# Mutations in an antibody Fv against HPQ03_16430

The target was the putative regulatory protein HPQ03_16430.

Target sequence: MEQNLLSIGFGSTVVADRVVAIVSPNSAPMKRLKDEAKKDKRLIDATHGRRTRAIIIMDSNHIVLSAIQAETVSQRYSTL

Starting Fv, with each chain numbered sequentially: VH: QVQLQESGPGLVKPSQTLSLTCSFSGFPFSSPGMAVGWIRQPSGKGLEWLAYISSKDEKNYNPSLKSRLTISKDTSKNQVSLKITSVTAADTAVYFCARIHMRFAGYWGQGTLVTVSS VL: DIQMTQSTSSLSASVGDRVTITCRASQRIFFQVAWYQQKPGKAVKLLIYYSFLLQSGVPSRFSGSGSGTDYTLTISSLQQEDFATYFCQQTNSFPYTFGQGTKLEIK

A model of the two together, with the target as the first chain:
Amino acid sequence: MEQNLLSIGFGSTVVADRVVAIVSPNSAPMKRLKDEAKKDKRLIDATHGRRTRAIIIMDSNHIVLSAIQAETVSQRYSTL
Amino acid sequence: QVQLQESGPGLVKPSQTLSLTCSFSGFPFSSPGMAVGWIRQPSGKGLEWLAYISSKDEKNYNPSLKSRLTISKDTSKNQVSLKITSVTAADTAVYFCARIHMRFAGYWGQGTLVTVSS
Amino acid sequence: DIQMTQSTSSLSASVGDRVTITCRASQRIFFQVAWYQQKPGKAVKLLIYYSFLLQSGVPSRFSGSGSGTDYTLTISSLQQEDFATYFCQQTNSFPYTFGQGTKLEIK
Repeated sequence: MEQNLLSIGFGSTVVADRVVAIVSPNSAPMKRLKDEAKKDKRLIDATHGRRTRAIIIMDSNHIVLSAIQAETVSQRYSTL
Repeated sequence: QVQLQESGPGLVKPSQTLSLTCSFSGFPFSSPGMAVGWIRQPSGKGLEWLAYISSKDEKNYNPSLKSRLTISKDTSKNQVSLKITSVTAADTAVYFCARIHMRFAGYWGQGTLVTVSS
Repeated sequence: DIQMTQSTSSLSASVGDRVTITCRASQRIFFQVAWYQQKPGKAVKLLIYYSFLLQSGVPSRFSGSGSGTDYTLTISSLQQEDFATYFCQQTNSFPYTFGQGTKLEIK
């Protein structure tokens, strides 16, 4: 396989080789991370208006928001 | 379980080439974002990254040492090797290999001491 | 290269103490900091990555915080096995440079 793509919902994908971490959004440090990423124009919202259920940290230091639960995204990642 | 073990010459004379081998097990080297690399620590000093290599043969060298470094892999043997040419006393250190996932060295070997002495 | 400075080379503390170790980057590195523990005769251990994420198998008394240029490692209640040398590292750009280390010693 040339590139492994990780599905993050609504037809959106990220390159699995570039994923640093997949985390739950429900903590004060994660809120601060989202706020700082938004200020730096590094926040990518792939939720399509739904509630954020996972945060995906990319090696480019972009923060990608997904409406798919962090555990589910992590399971998909581990099967690639 | 993840294991890494360094092997090296112990003693090397100045101007010679230092060769190191890391033998590893307990993880699929082909997994996304995986690499193996080399870090050194002179006695009583800090840690310095040297180089790393991914299963896709992507190589990264410390720019300050790049002209002297060669990193390579043998996937069939689960080994990663480092060569450092034209060694001096400044290259005396404990050399560690480590498994890297996305820039973080989560697992390290015990280290091997290499002394450069005339 | 980005320089990482641990201004304290040695720190004395007692079991049960709250200990904070600091690290400053020469430029803004946006959470890209890791913390490692080194003991003589043992493999180096990753504790914290991405400034605040706890590595699997690391006790919850370890935590990390910070942003921009200033980052900290905190041990909330020091245990006997925590006496070691601690290094910070930036992971913004290779070479992923380390701080000089802070040796945590028994008081």

All structures and changes in binding described here were computed, and none was checked by experiment.

## The heavy CDR1 loop

The first variant carried heavy G33E. In the starting design, this glycine made a backbone hydrogen bond to target D17. The mutation made predicted binding weaker, so the starting design remained the current lead.

The glutamate lay against target Y77, and the bond to D17 was gone. Across the interface, light F30 also lost contact with target L33, E36 and A37. Glycine probably let the backbone approach D17 closely, whereas a larger, acidic residue near that aspartate may have shifted the whole Fv.

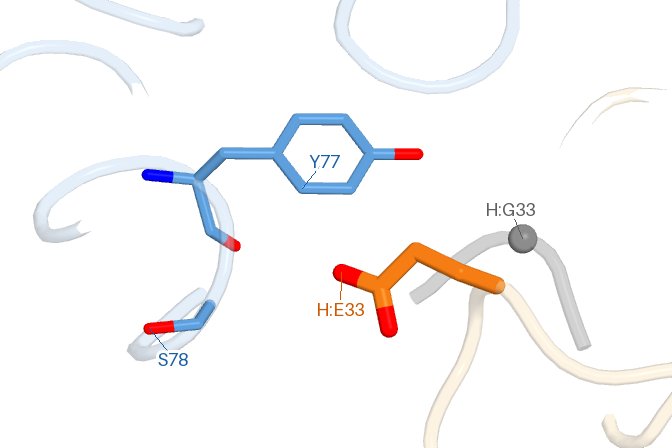
Heavy G33E beside target Y77 and S78, with the old binder laid onto the new pose, the old residue in gray, the new one in orange and the target's residues in blue. Throughout, dashed lines are the polar contacts of just the one model drawn; some don't hold up in repeat predictions, and the text doesn't count them.

## Light CDR1 and the target helix, with heavy CDR3

The next variant combined light R28T and light F30D. The arginine formed salt bridges with target E36 and D40. The phenylalanine rested against target L33, E36, A37, R42 and N61, and its backbone hydrogen-bonded to N61. This variant was predicted to underperform the current lead and was set aside.

Light T28 made no lasting contact, and light D30 kept only the backbone bond. Removing a positive charge and adding a negative one plausibly suited this acidic helix poorly, as did losing the aromatic ring, but the cost could not be divided between the mutations.

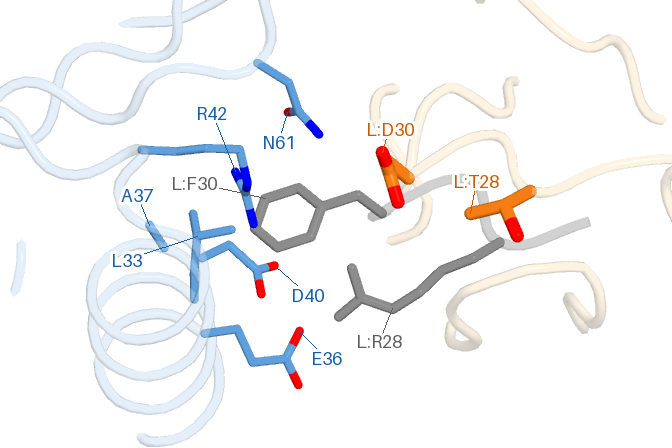
Light R28T and F30D with target L33, E36, A37, D40, R42 and N61.

Heavy R103K was then paired with light F31Y. Heavy R103, in CDR3, hydrogen-bonded to the backbone of target D59, while light F31 lay on target L33 and E36. Relative to the current lead, the pair made the Fv a better predicted binder, and both mutations were carried forward.

The lysine kept the bond to the target D59 backbone. The tyrosine preserved the ring's packing and added a hydrogen bond to target E36, although neighbouring light F30 slipped off target L33 and A37. A hydroxyl reaching a carboxylate was an attractive explanation, but neither mutation was tried alone, so the gain belonged to the pair.

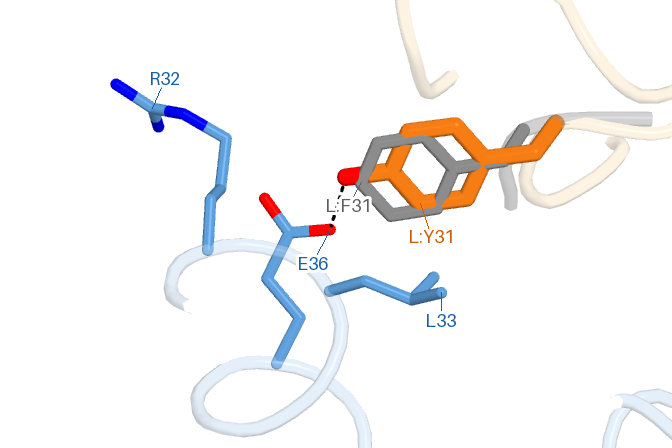
Light F31Y with target R32, L33 and E36.

Light Y31L replaced that tyrosine, which both packed against the helix and bonded to target E36. With leucine there, the Fv was expected to bind the target less readily, and the tyrosine stayed.

Leucine only grazed target L33 and offered nothing to E36. Heavy P32 and M102 also lost some packing. Hydrophobicity alone seemed insufficient here, probably because the site called for the reach and flat face of a ring, perhaps helped by a polar tip.

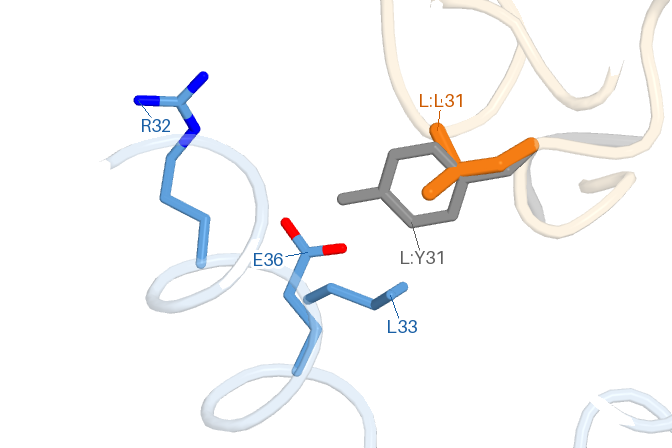
Light Y31L with target R32, L33 and E36.

Light F30S and Y31V changed the adjacent aromatics together. In the current lead, light F30 contacted target R42 and N61, and light Y31 covered target L33 and E36. The mutations made predicted binding far weaker, and neither was kept.

This variant could not be placed reliably on the target, so its contacts were unknown. The small side chains presumably left too little surface against the helix, in keeping with the earlier variants that removed one ring or the other.

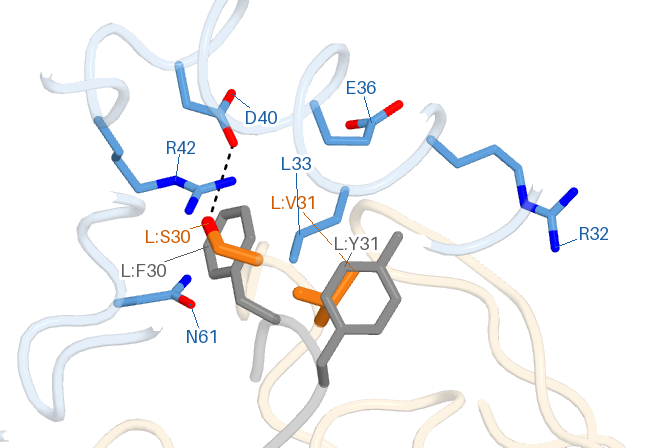
Light F30S and Y31V with target R32, L33, E36, D40, R42 and N61.

## The CDR2 loops

Heavy S54T added a methyl group to a CDR2 serine that had no persistent contact with the target. The variant was predicted to perform like the current lead, which kept its serine.

Threonine did not engage the target either. Some packing was redistributed around heavy M102 and K103, with no evident net effect, as seemed reasonable for a conservative change outside the contact surface.

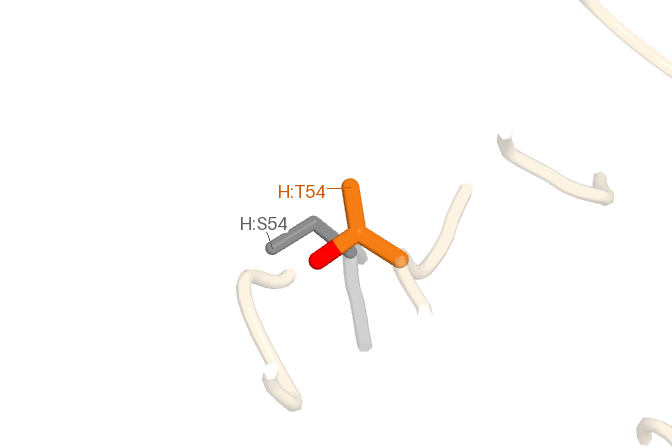
Heavy S54T, with no target residue near enough to be drawn.

Light F52D put an aspartate in place of the CDR2 phenylalanine that sat on target P29 and M30, both in a helix. Compared with the current lead, this made the Fv a poorer predicted binder, so the phenylalanine was retained.

The aspartate scarcely reached either residue. Proline and methionine present a nonpolar surface, and a short carboxylate probably both covered it poorly and resisted giving up its water to lie there.

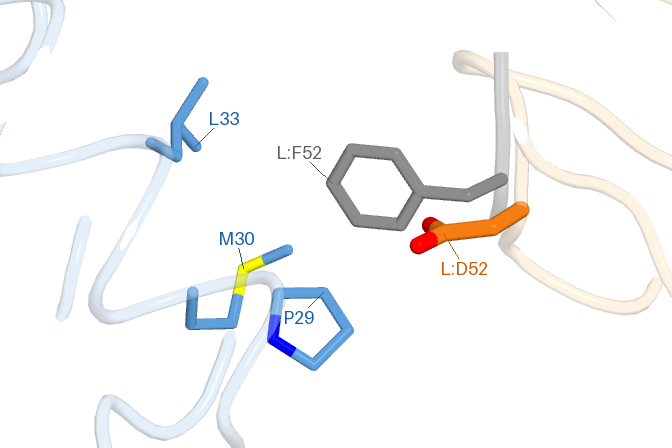
Light F52D with target P29, M30 and L33.

In the same loop, light Y50R replaced a tyrosine that spanned target L33 in the helix and I57 in a strand, while hydrogen-bonding to target N61. The Fv was now expected to bind far less readily, and the mutation was dropped.

No dependable model of this complex emerged. Judging from the tyrosine's surroundings, arginine would have removed aromatic packing and brought a charge against leucine and isoleucine, where it was unlikely to be compensated.

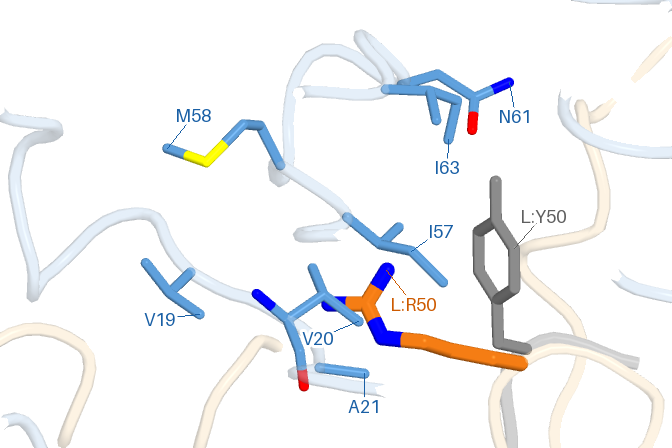
Light Y50R, with the variant laid onto the earlier design's pose, among target V19, V20, A21, I57, M58, N61 and I63.

## Around target V20, D59 and N61, and the CDR3 loops

Light Q32R changed a CDR1 glutamine that, in the current lead, only brushed target D59 and N61. The mutation made predicted binding far stronger, and this variant became the current lead.

The arginine lay against target V20 and hydrogen-bonded to N61 and to the backbone of D59. Its length and hydrogen-bond donors apparently turned a loose approach into specific polar contacts; it formed no salt bridge in the model. The gain came even though heavy K103 now sat near target R18, and light R28 near target R42, both pairings of like charges.

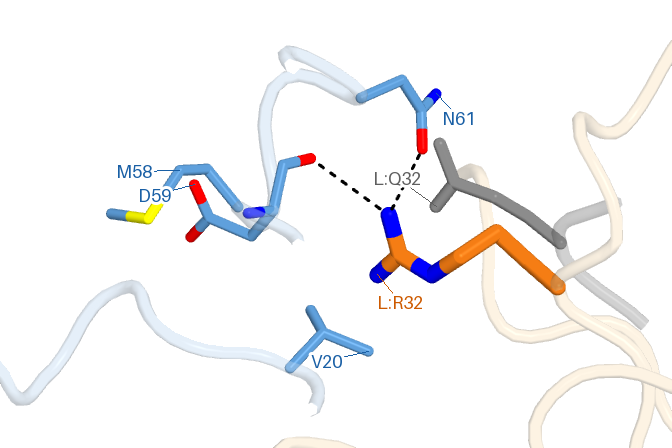
Light Q32R with target V20, M58, D59 and N61.

Light T91S trimmed a methyl group from a CDR3 threonine that had no stable contact with the target. The variant was computed to perform about as well as the current lead and was not adopted. Serine also stayed clear of the target, which probably explained the indifference, although heavy H101 lost its packing against target Y77.

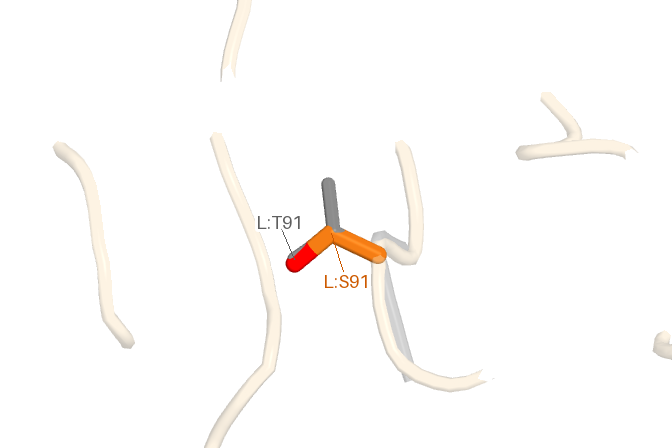
Light T91S, with no target residue close enough to show.

Heavy K103N removed a lysine that by now packed against target D59 and formed a salt bridge with it, while lying close to the positive target R18. Relative to the current lead, the Fv was an equivalent predicted binder, and the lysine stayed.

Asparagine made only glancing contact with target V20. Losing the attraction to D59 may have been offset by relief from R18, or the salt bridge may simply have contributed little. Either way, a charge at this position appeared dispensable.

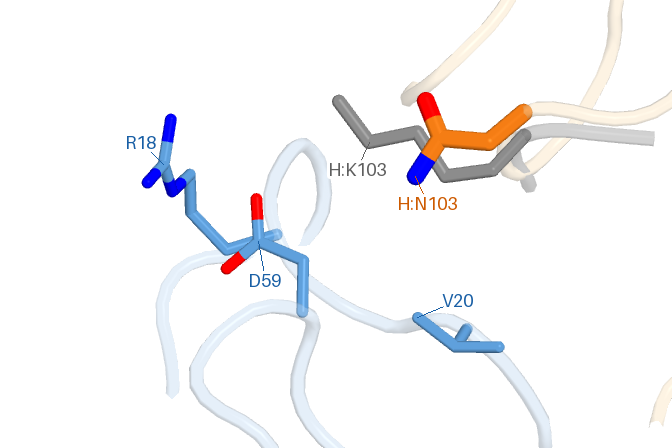
Heavy K103N with target R18, V20 and D59.

Light R32F exchanged the arginine that touched target V20 and bonded to D59 and N61 for an aromatic ring. With this change the Fv was predicted to bind much less readily, so the arginine was kept.

Phenylalanine packed against target D59 and N61, but its ring could not replace the hydrogen bonds. Light F30 lost contact with target R42, and a restored bond from light Y50 to target N61 did not make up the difference. The site seemed to need a polar partner more than bulk.

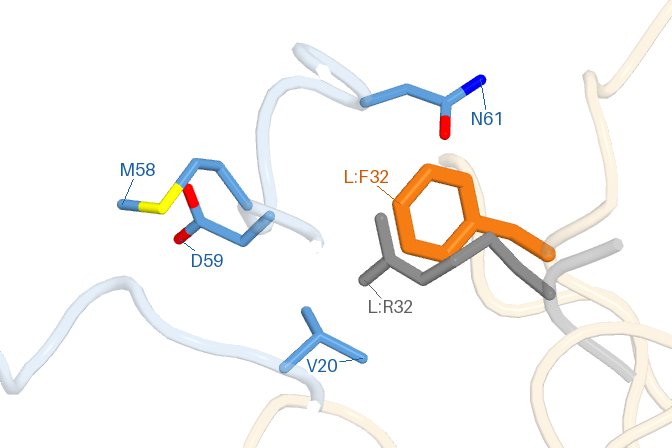
Light R32F with target V20, M58, D59 and N61.

Light Y96W enlarged a CDR3 aromatic that did not consistently touch the target. It made essentially no difference to predicted binding, and the current lead stood. Tryptophan found no lasting contact and the rest of the interface was unchanged, suggesting that the larger ring was simply accommodated.

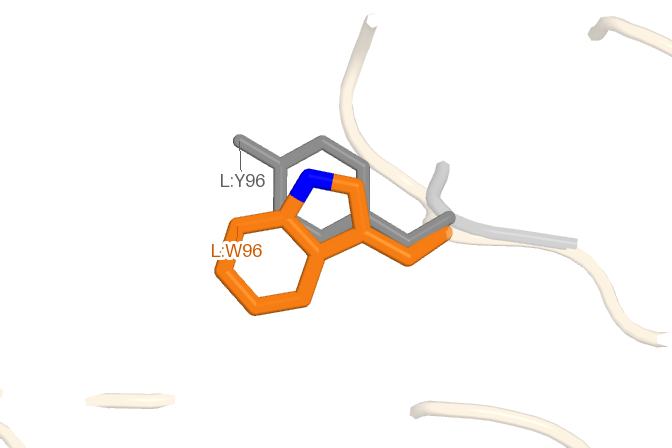
Light Y96W, with no target residue within drawing distance.

Heavy F104R replaced a CDR3 phenylalanine that leaned on target V20, in a strand. The variant was predicted to outperform the current lead and took its place.

The arginine hydrogen-bonded to the backbone of target V20. Its neighbours gained packing as well, heavy M102 against target A21 and heavy K103 against V20. Although valine has a hydrophobic side chain, its backbone can accept a hydrogen bond, and supplying one may have seated the loop more closely along the strand.

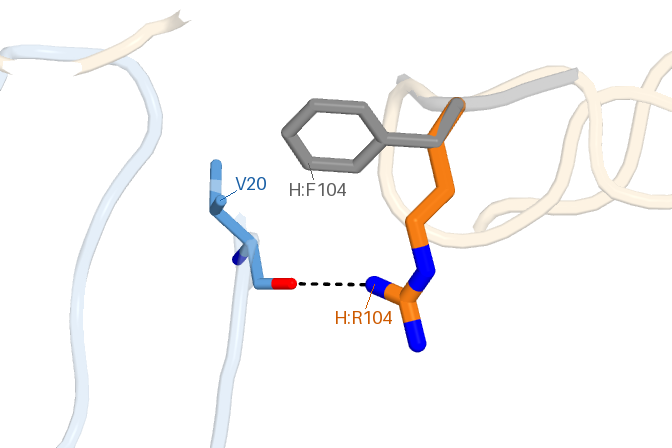
Heavy F104R with target V20.

## The polar contacts at target D17 and N61

Heavy K56N was combined with light R32N. The lysine, in heavy CDR2, touched target M1 and formed a salt bridge with target D17, while the arginine bonded to target N61 and the D59 backbone. The Fv was expected to bind the target much as before, and neither mutation was carried forward.

Heavy N56 still touched target M1 and now hydrogen-bonded to D17, on which heavy P32 also gained packing. Light N32 lost the bond to target D59 but kept one to N61. Arginine and asparagine thus shared a bond that glutamine and phenylalanine had not made, suggesting that it mattered more than charge or length. Because the mutations came together, however, a gain from one could have hidden a loss from the other.

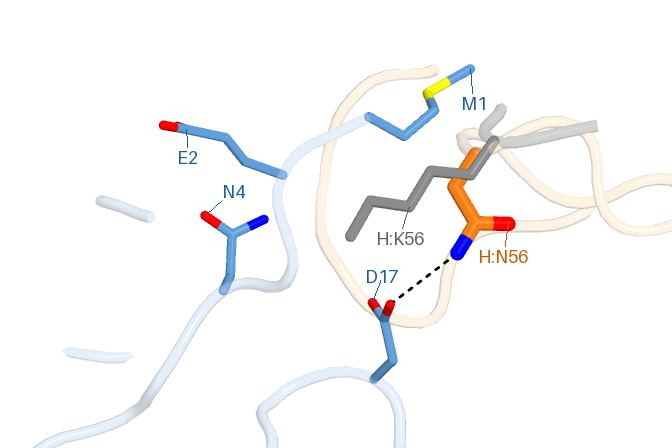
Heavy K56N with target M1, E2, N4 and D17.

## The whole interface

The best design overall was the variant that introduced heavy F104R, which also carried heavy R103K, light F31Y and light Q32R. It was predicted to bind far better than the starting Fv, and its interface was modelled with confidence.

Final sequence: VH: QVQLQESGPGLVKPSQTLSLTCSFSGFPFSSPGMAVGWIRQPSGKGLEWLAYISSKDEKNYNPSLKSRLTISKDTSKNQVSLKITSVTAADTAVYFCARIHMKRAGYWGQGTLVTVSS VL: DIQMTQSTSSLSASVGDRVTITCRASQRIFYRVAWYQQKPGKAVKLLIYYSFLLQSGVPSRFSGSGSGTDYTLTISSLQQEDFATYFCQQTNSFPYTFGQGTKLEIK

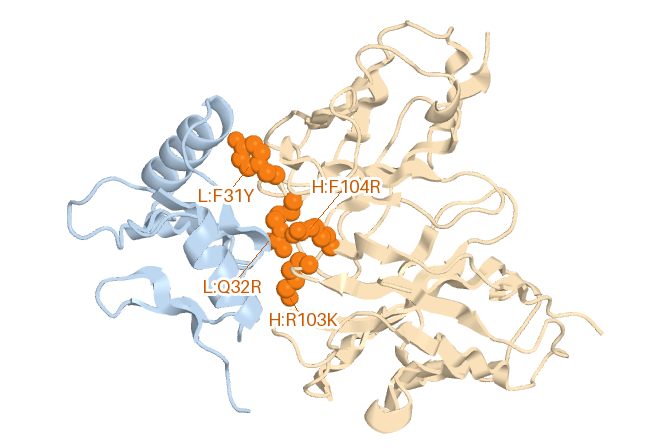
The final complex, with the target in pale blue, the Fv in pale orange and the side chains that differ from the start as orange spheres.

On the target's helical surface, the predictions favored aromatic side chains: light Y31 on target L33 and E36, light Y50 across target L33 and I57, and light F52 on target P29 and M30. Light F30, against target R42 and N61, probably belonged with them, though it was never mutated alone. Along the strands and the adjoining loop they favored hydrogen-bond donors, with light position 32 reaching target N61 and heavy position 104 reaching the backbone of target V20. Arginine was the best-supported choice at both.

The modelled interface also rested on heavy G33 at target D17, where glycine was preferred to glutamate, and on the unmutated heavy P32, H101 and M102 around target Y77. Heavy positions 54 and 103 and light positions 91 and 96 tolerated the single changes tried. The predictions argued against shrinking the light-chain aromatics that faced the helix, putting charges against the nonpolar patches, bringing acidic residues near target D17 or E36, and covering target D59 and N61 with a ring that could not hydrogen-bond.